The target is a bacterial cytoplasmic protein, possibly a single domain of it.

Target sequence: MNNPDLAKISDLKVDQKNLYREEVITDMKFATIRQLIPVLPDGQRDDRRNILFFGHTQIVTPGGALPLQFEIDAKSLKQAMDLFPEAVKKAFEELVEEMKEAQRRSESRIVVPGTPPGGKIVMP

Starting nanobody, numbered sequentially along the chain: QVQLVETGGGSVQAGDSLTLSCAASERISSFNKLGWYRQVPGKEREPVAALRVLTSNTNYADSVEGRFTISRDNAKNTMYLRMSSLKPEDTAVYYCAAKRWLSLGLEYDYWGQGTQVTVSS

Structure prediction before any mutation:
Amino acid sequence: MNNPDLAKISDLKVDQKNLYREEVITDMKFATIRQLIPVLPDGQRDDRRNILFFGHTQIVTPGGALPLQFEIDAKSLKQAMDLFPEAVKKAFEELVEEMKEAQRRSESRIVVPGTPPGGKIVMP
Amino acid sequence: QVQLVETGGGSVQAGDSLTLSCAASERISSFNKLGWYRQVPGKEREPVAALRVLTSNTNYADSVEGRFTISRDNAKNTMYLRMSSLKPEDTAVYYCAAKRWLSLGLEYDYWGQGTQVTVSS
């Protein structure tokens, strides 16, 4: 019997029903858009499936750059660019809510006497 | 942790209409994408309908287009699947799903437990 890990690797197969040609478009500033154009196994355009768009950006914070990634509901690159700012806003709002929820969960676990809840503490 | 709960399933006759509801434990307006899927025992779960929250654009499986409508009510934190002209082939367990903005890929992040729809000829 061969090594089980090698046998699992040899079972990996490209999913020929989900192939895309990926193009990356950037303004060399803040926006990166991945345009995924569906293709058939021979590389020809698959007209049965829609083009997909994903956005990437970074939010600069005092702690460094935070990456954001999100899907954009667009049918063209132009529309993806037009929707990009609002999609960033929605993704960022979700990130902020996750951070607030994590902080509330931490504060409700333990209250240390003399340390104000949610107080400003300079930490490394 | 987001919870999704389907209601409105049941047994109906071919040609009838039925509306499924999916209540969410947080604001439905904050999701990127909402969806309905269905599964026949022994088969893979298949997409039925999807709604893009930002644009309100909808998409349907070929087998249900023109008969089914996905919608939402932000005030009630509920999404819907209105099914009309039901056929025996629509018999399945129906699941609602939601996708967050920050999740990677196209997969949905949250799923309901499912509700049975049975259509008799």
């Amino acid at each position: 019997m061969n090594n089980p890990d090698l046998a699992k690797i040899s079972d990996l197969k490209v999913d020929q029903k989900n192939l895309y040609r990926e193009e990356v478009i950037t303004d060399m500033k803040f926006a990166t858009i991945r345009q995924l154009i569906p293709v058939l196994p021979d590389g020809q355009r698959d007209d049965r499936r829609n083009i997909l768009f994903f956005g990437h950006t970074q939010i600069v914070t005092p702690g460094g750059a935070l990456p954001l990634q999100f899907e954009i509901d667009a049918k063209s690159l132009k529309q993806a660019m037009d929707l990009f700012p609002e999609a960033v806003k929605k993704a960022f709002e979700e990130l902020v809510e996750e951070m607030k929820e994590a902080q509330r969960r931490s504060e409700s676990r333990i209250v240390v006497p003399g340390t104000p809840p949610g107080g400003k503490i300079v930490m490394p | 942790q987001v919870q999704l709960v389907e209601t409105g399933g049941g047994s109906v006759q071919a040609g009838d209409s039925l509306t499924l509801s999916c209540a969410a434990s947080e604001r439905i307006s904050s999701f990127n994408k909402l969806g309905w899927y269905r599964q026949v025992p022994g088969k893979e779960r298949e997409p039925v309908a999807a709604l893009r929250v930002l644009t309100s654009n909808t998409n349907y499986a070929d087998s249900v287009e023109g008969r089914f409508t996905i919608s939402r009510d932000n005030a009630k934190n509920t999404m819907y699947l209105r099914m009309s002209s039901l056929k025996p082939e629509d018999t399945a367990v129906y699941y609602c799903a939601a996708k967050r903005w920050l999740s990677l890929g196209l997969e949905y992040d949250y799923w309901g437990q499912g509700t049975q729809v049975t259509v008799s000829s």

All structures and effects on binding described here are computed, and none has been measured.

W101F: predicted binding improves over the starting design, the initial reference. In CDR3, W101 packs against target F70, A87, K90 and A91, and its backbone hydrogen-bonds to E94. Phenylalanine keeps all of this except F70 and adds a backbone-to-backbone hydrogen bond with target E71. The pose shifts: binder S29 gains a backbone hydrogen bond to target K90, while R52 loses its salt bridge to target E71 and T55 leaves target D73. The smaller ring may let the loop settle closer. This candidate becomes the reference.

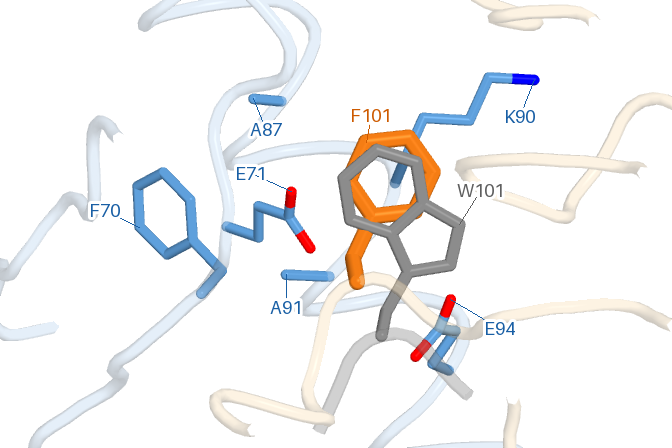
W101F near target E71, A87, K90 and A91, with the old side chain gray, the new one orange and target residues blue. Only one of the repeated predictions is pictured each time, with dashes for its possible hydrogen bonds; the text counts only contacts that most of the models share.

What N57D does to predicted binding, relative to the reference, is reduce it sharply. N57 in CDR2 only grazes target K75. An aspartate could in principle pair with that lysine, but the candidate has no reliable pose, and the contacts do not explain the drop.

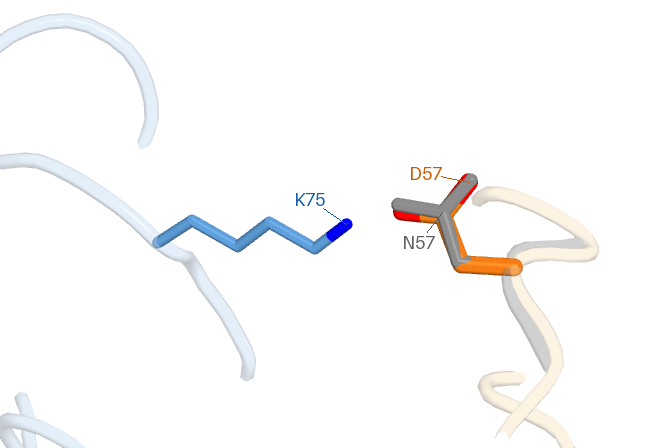
N57D laid onto the earlier design's pose, beside target K75.

Versus the reference, L54Y with S103G is predicted to bind much worse. Binder L54 in CDR2 rests on target helix residues L83, E86 and A87, while S103 in CDR3 just brushes target E71. The candidate cannot be placed with confidence. Tyrosine may crowd the helix, or glycine may loosen the loop.

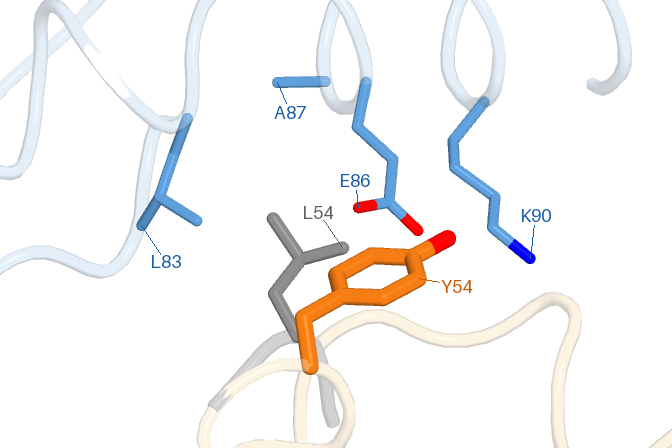
L54Y laid onto the earlier design's pose, near target L83, E86, A87 and K90.

From what the model says, S103N likely diminishes binding greatly. The serine makes only marginal contact with target E71, yet asparagine leaves no dependable pose. So faint a contact does not account for this, though room for a larger side chain may be limited.

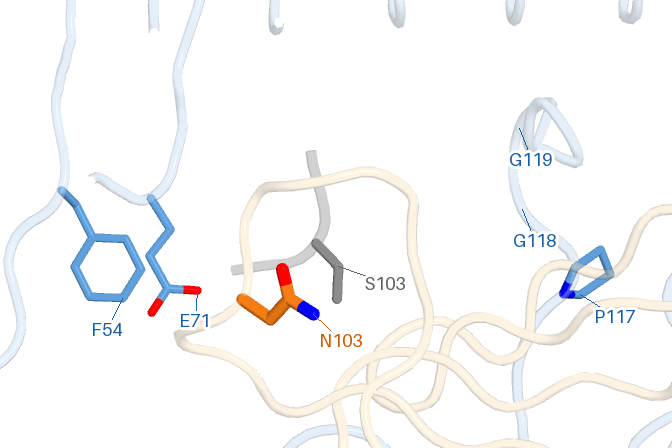
S103N with target F54, E71 and P117 to G119.

K99R with L102V: predicted binding deteriorates steeply versus the reference. In CDR3, K99 forms a salt bridge with target E71, and L102 lies against target E94 and L95 with a backbone hydrogen bond to E94. No trustworthy pose emerges. Both substitutions keep the chemical class but alter the shape, and either could be responsible.

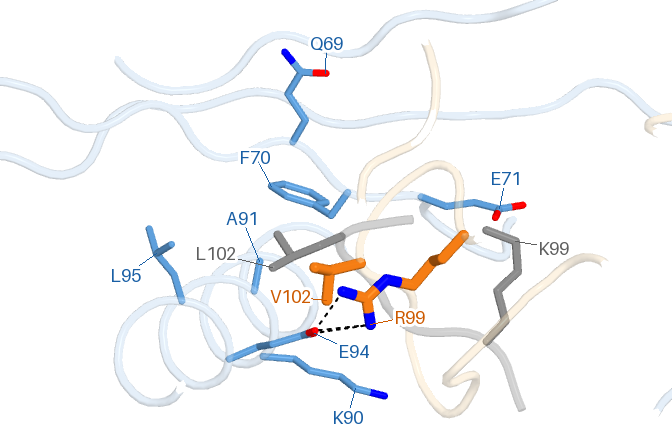
L102V and K99R with target E71, E94, L95 and nearby residues.

The expected effect of F101Y, relative to the reference, is a large loss of binding. The binder's F101 ring sits on target A87, K90 and A91, and with tyrosine the pose becomes uncertain. The added hydroxyl may lack room or a partner on this largely nonpolar patch.

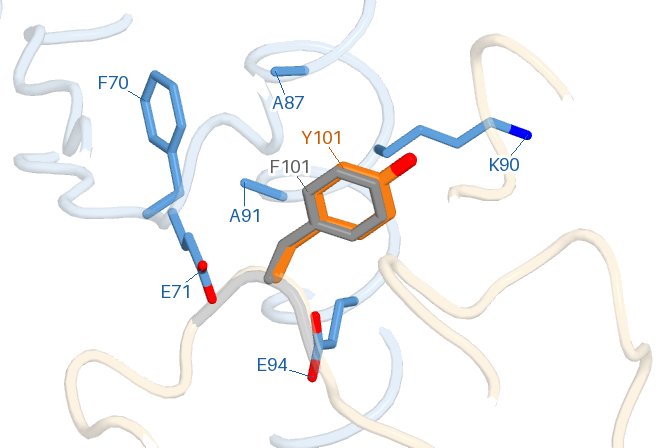
F101Y with target F70, E71, A87, K90, A91 and E94.

Versus the reference, K33R with L102R is predicted to bind much better. K33 in CDR1 hardly reaches target D73, whereas R33 forms salt bridges with E71 and D73. R102 retains leucine's contacts with target E94 and L95, adds packing on A91, and forms salt bridges with E94 and E98. Long, positive side chains appear to suit both acidic patches, though their separate contributions are unknown. Both substitutions enter the reference.

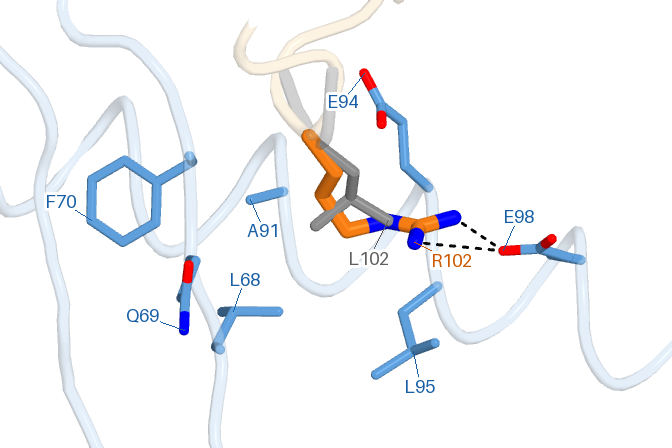
L102R with target A91, E94, L95, E98 and nearby residues.

According to the model, R52D with F101Q likely weakens binding severely. Binder R52 in CDR2 packs against target D73 and forms a salt bridge with it, so aspartate would put like charges together. Glutamine brings a polar group to the ring's site on target A87, K90 and A91. No reliable pose results, and either change could be the cause.

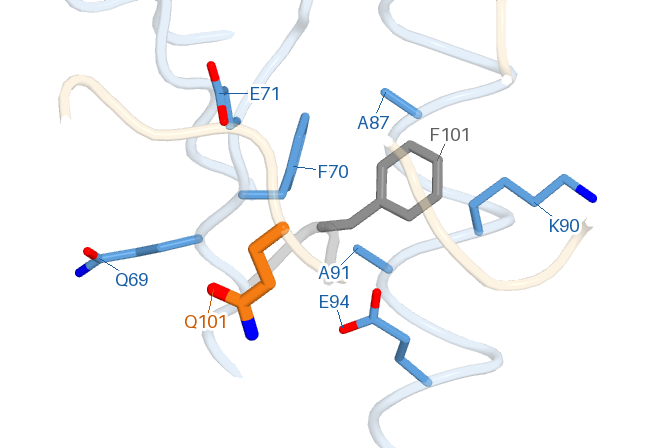
F101Q laid onto the earlier design's pose, near target A87, K90 and A91.

R52Y: computed binding falls far below the reference. Tyrosine still packs against target D73 but cannot make the salt bridge. Binder N32 also loses its hydrogen bond to the target E71 backbone, and binder L54 comes off target L83. This suggests that the charge at position 52 helps hold neighboring contacts in place.

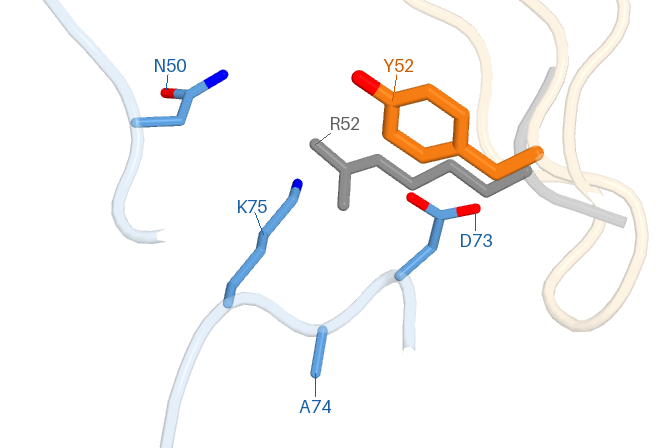
R52Y with target N50, D73, A74 and K75.

What S30Y with R52L does to predicted binding is reduce it greatly from the reference. In CDR1, Y30 packs on target E94, which serine only skimmed. Binder L52 keeps the packing on target D73 without the salt bridge, and binder F101 loses target A87. The missing charge is a plausible cause, as with R52Y, but S30Y may contribute.

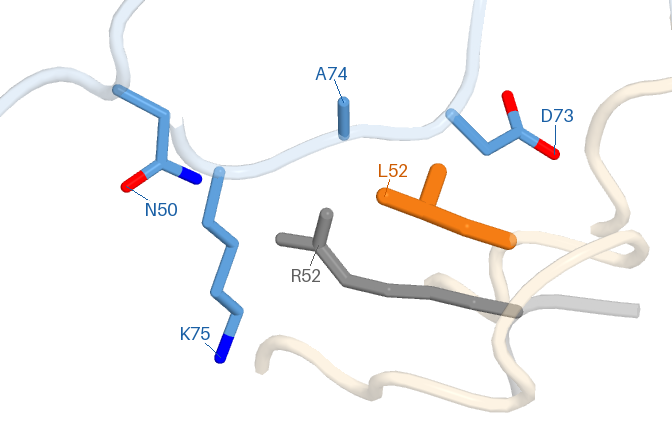
R52L with target N50, D73, A74 and K75.

Versus the reference, L54E with R102E is expected to bind far worse. Binder L54 packs beside target E86, and R102 pairs with target E94 and E98. Each substitution therefore brings a negative charge toward an acidic surface, and repulsion may be why no credible pose is found.

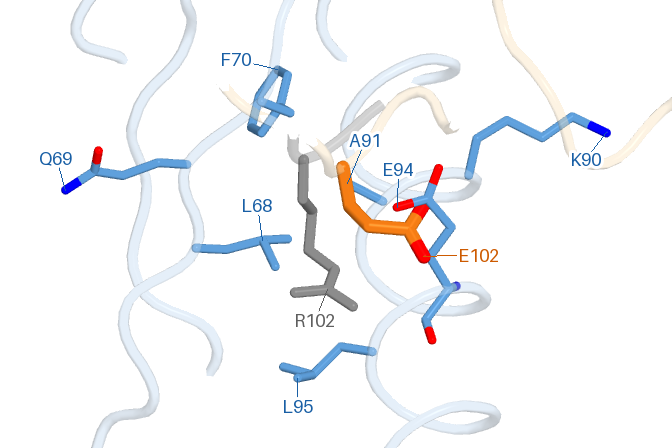
R102E laid onto the earlier design's pose, near target A91, E94 and L95.

From what the model says, F101I likely diminishes binding substantially. Isoleucine preserves the ring's contacts and adds target F70, but the surroundings rearrange. Binder N32 trades its hydrogen bond to the target E71 backbone for one to the side chain, R52 gains a salt bridge to target E71, and T55 hydrogen-bonds to target D73. Meanwhile binder R33 loses its salt bridge to D73, and binder L54 leaves target L83. These mixed changes do not clearly explain the loss, although a flat ring may fit better than a branched chain.

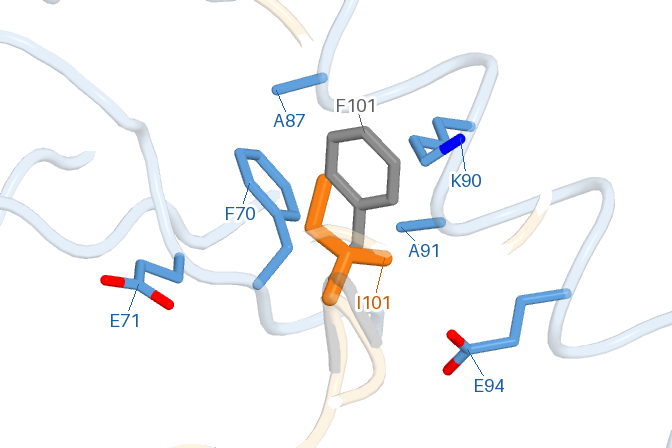
F101I with target F70, E71, A87, K90, A91 and E94.

F101T with L104M: predicted binding deteriorates sharply versus the reference. In CDR3, M104 packs on target F54, Q69 and F70 just as leucine does. T101 keeps the backbone hydrogen bonds but gives up the packing on target A87, K90 and A91. Also lost are binder N32's bond to the target E71 backbone, binder L54's contact with target L83, and a salt bridge from binder R100 to target E98. Threonine's small size is the likelier cause, though it is not isolated here.

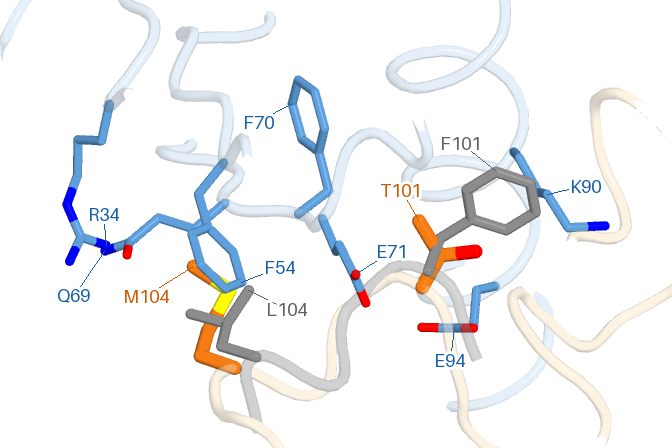
F101T and L104M with target F54, Q69, F70, E71, K90 and E94.

The modelled effect of F101L with R102G is a steep drop in binding from the reference. Leucine replaces the ring lying on target A87, K90 and A91, and glycine removes the side chain that pairs with target E94 and E98. The pose is unresolved, perhaps because adjacent CDR3 anchors are disturbed together.

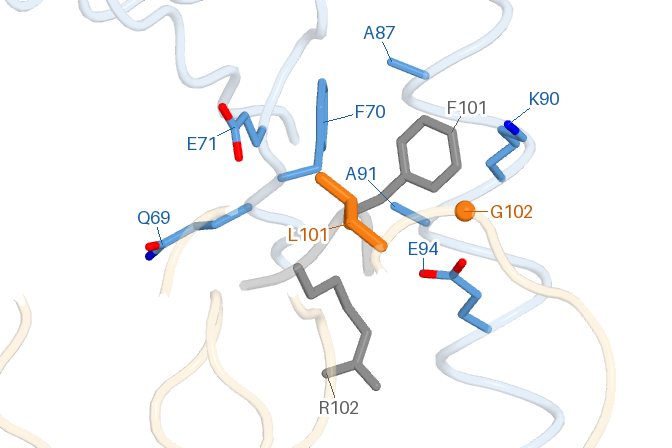
F101L and R102G with target A87, K90, A91, E94 and nearby residues.

Versus the reference, T55N with F101T is predicted to bind much worse. T55 in CDR2 leans on target L83, for which the more polar asparagine may be a poorer partner, and threonine again replaces the binder's F101 ring. With no dependable pose, the two effects cannot be separated.

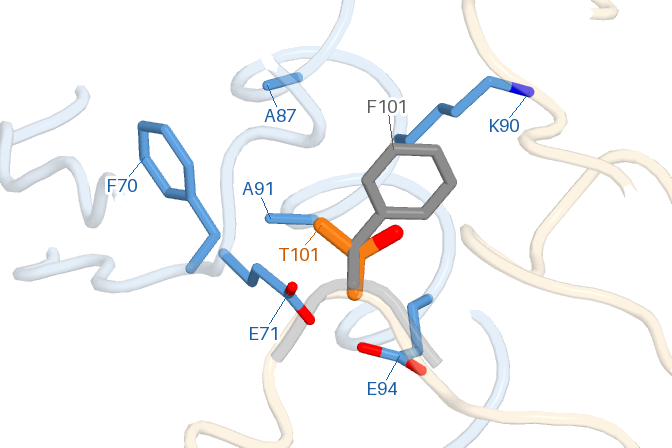
F101T with target F70, E71, A87, K90, A91 and E94.

According to the model, N57D with L106P likely enhances binding over the reference. Binder D57 forms a salt bridge with target K75, which asparagine only grazed. In CDR3, L106 packs on target L52, while proline merely brushes target Y20 and L52 but may stiffen the loop. N57D alone fared badly in an earlier reference, so its value may depend on the proline or on the arginines added since. This candidate becomes the reference.

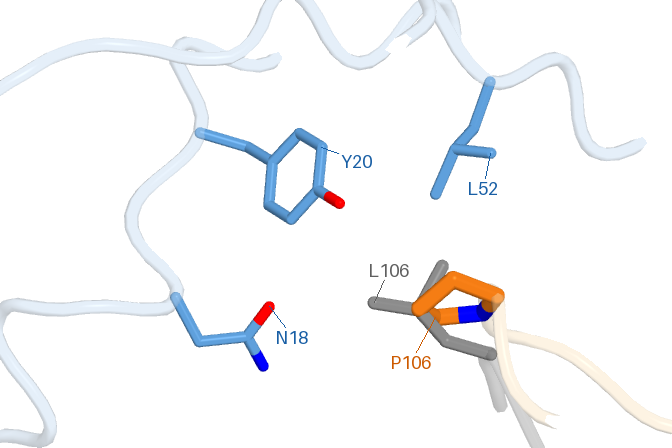
L106P with target N18, Y20 and L52.

L54F with R102Y: expected binding declines heavily versus the reference. Phenylalanine adds bulk where binder L54 meets target L83, E86 and A87, and tyrosine cannot reproduce R102's salt bridges to target E94 and E98. Either could explain why the candidate has no reliable pose.

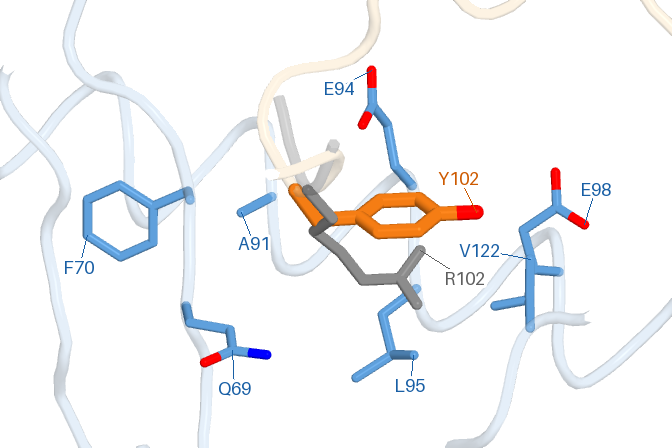
R102Y with target A91, E94, L95, E98 and nearby residues.

What N32Y with S103Y does to predicted binding, relative to the reference, is reduce it drastically. N32 in CDR1 hydrogen-bonds to the target E71 backbone, and binder S103 lies at the edge of the same residue. Large rings may crowd this strand, and no convincing pose is obtained.

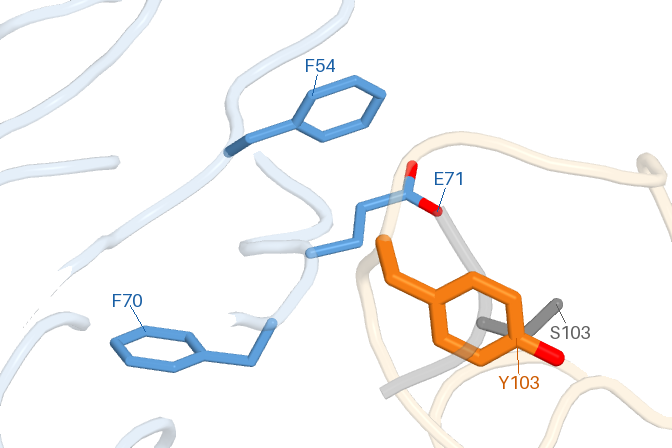
S103Y laid onto the earlier design's pose, near target F54, F70 and E71.

The best design carries K33R, N57D, W101F, L102R and L106P. It has a confidently modelled interface and is predicted to bind far better than the starting nanobody.

Final sequence: QVQLVETGGGSVQAGDSLTLSCAASERISSFNRLGWYRQVPGKEREPVAALRVLTSDTNYADSVEGRFTISRDNAKNTMYLRMSSLKPEDTAVYYCAAKRFRSLGPEYDYWGQGTQVTVSS

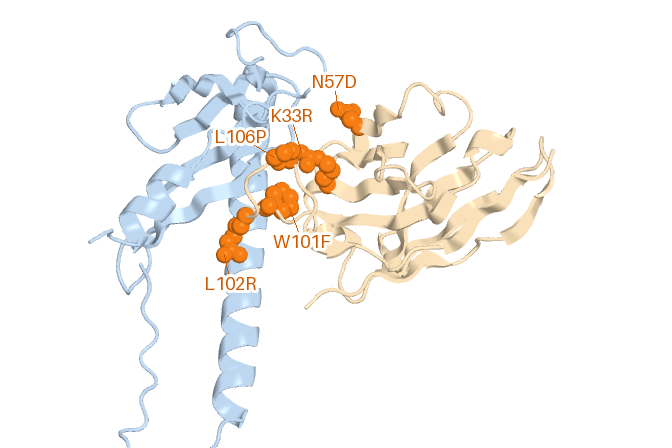
The final complex, with the target pale blue, the binder pale orange and the side chains that differ from the start as orange spheres.

Against this target, the predictions favor positive side chains facing its acidic patches: binder R33, R52 and K99 at target E71 and D73, and binder R102 at target E94 and E98. Between those patches, they favor phenylalanine at binder position 101, packed on target A87, K90 and A91, with backbone hydrogen bonds to E71 and E94. Binder L54 and T55 cover target L83, binder L104 covers target F54, Q69 and F70, and binder N32 holds the target E71 backbone. Binder D57 can pair with target K75, but is favored only alongside P106 and the added arginines.

The predictions disfavor replacing F101, removing the charge of binder R52, and enlarging S103. Candidates that put acids or aromatic rings at binder positions 54 and 102 also fare poorly, though those substitutions appear only in combinations.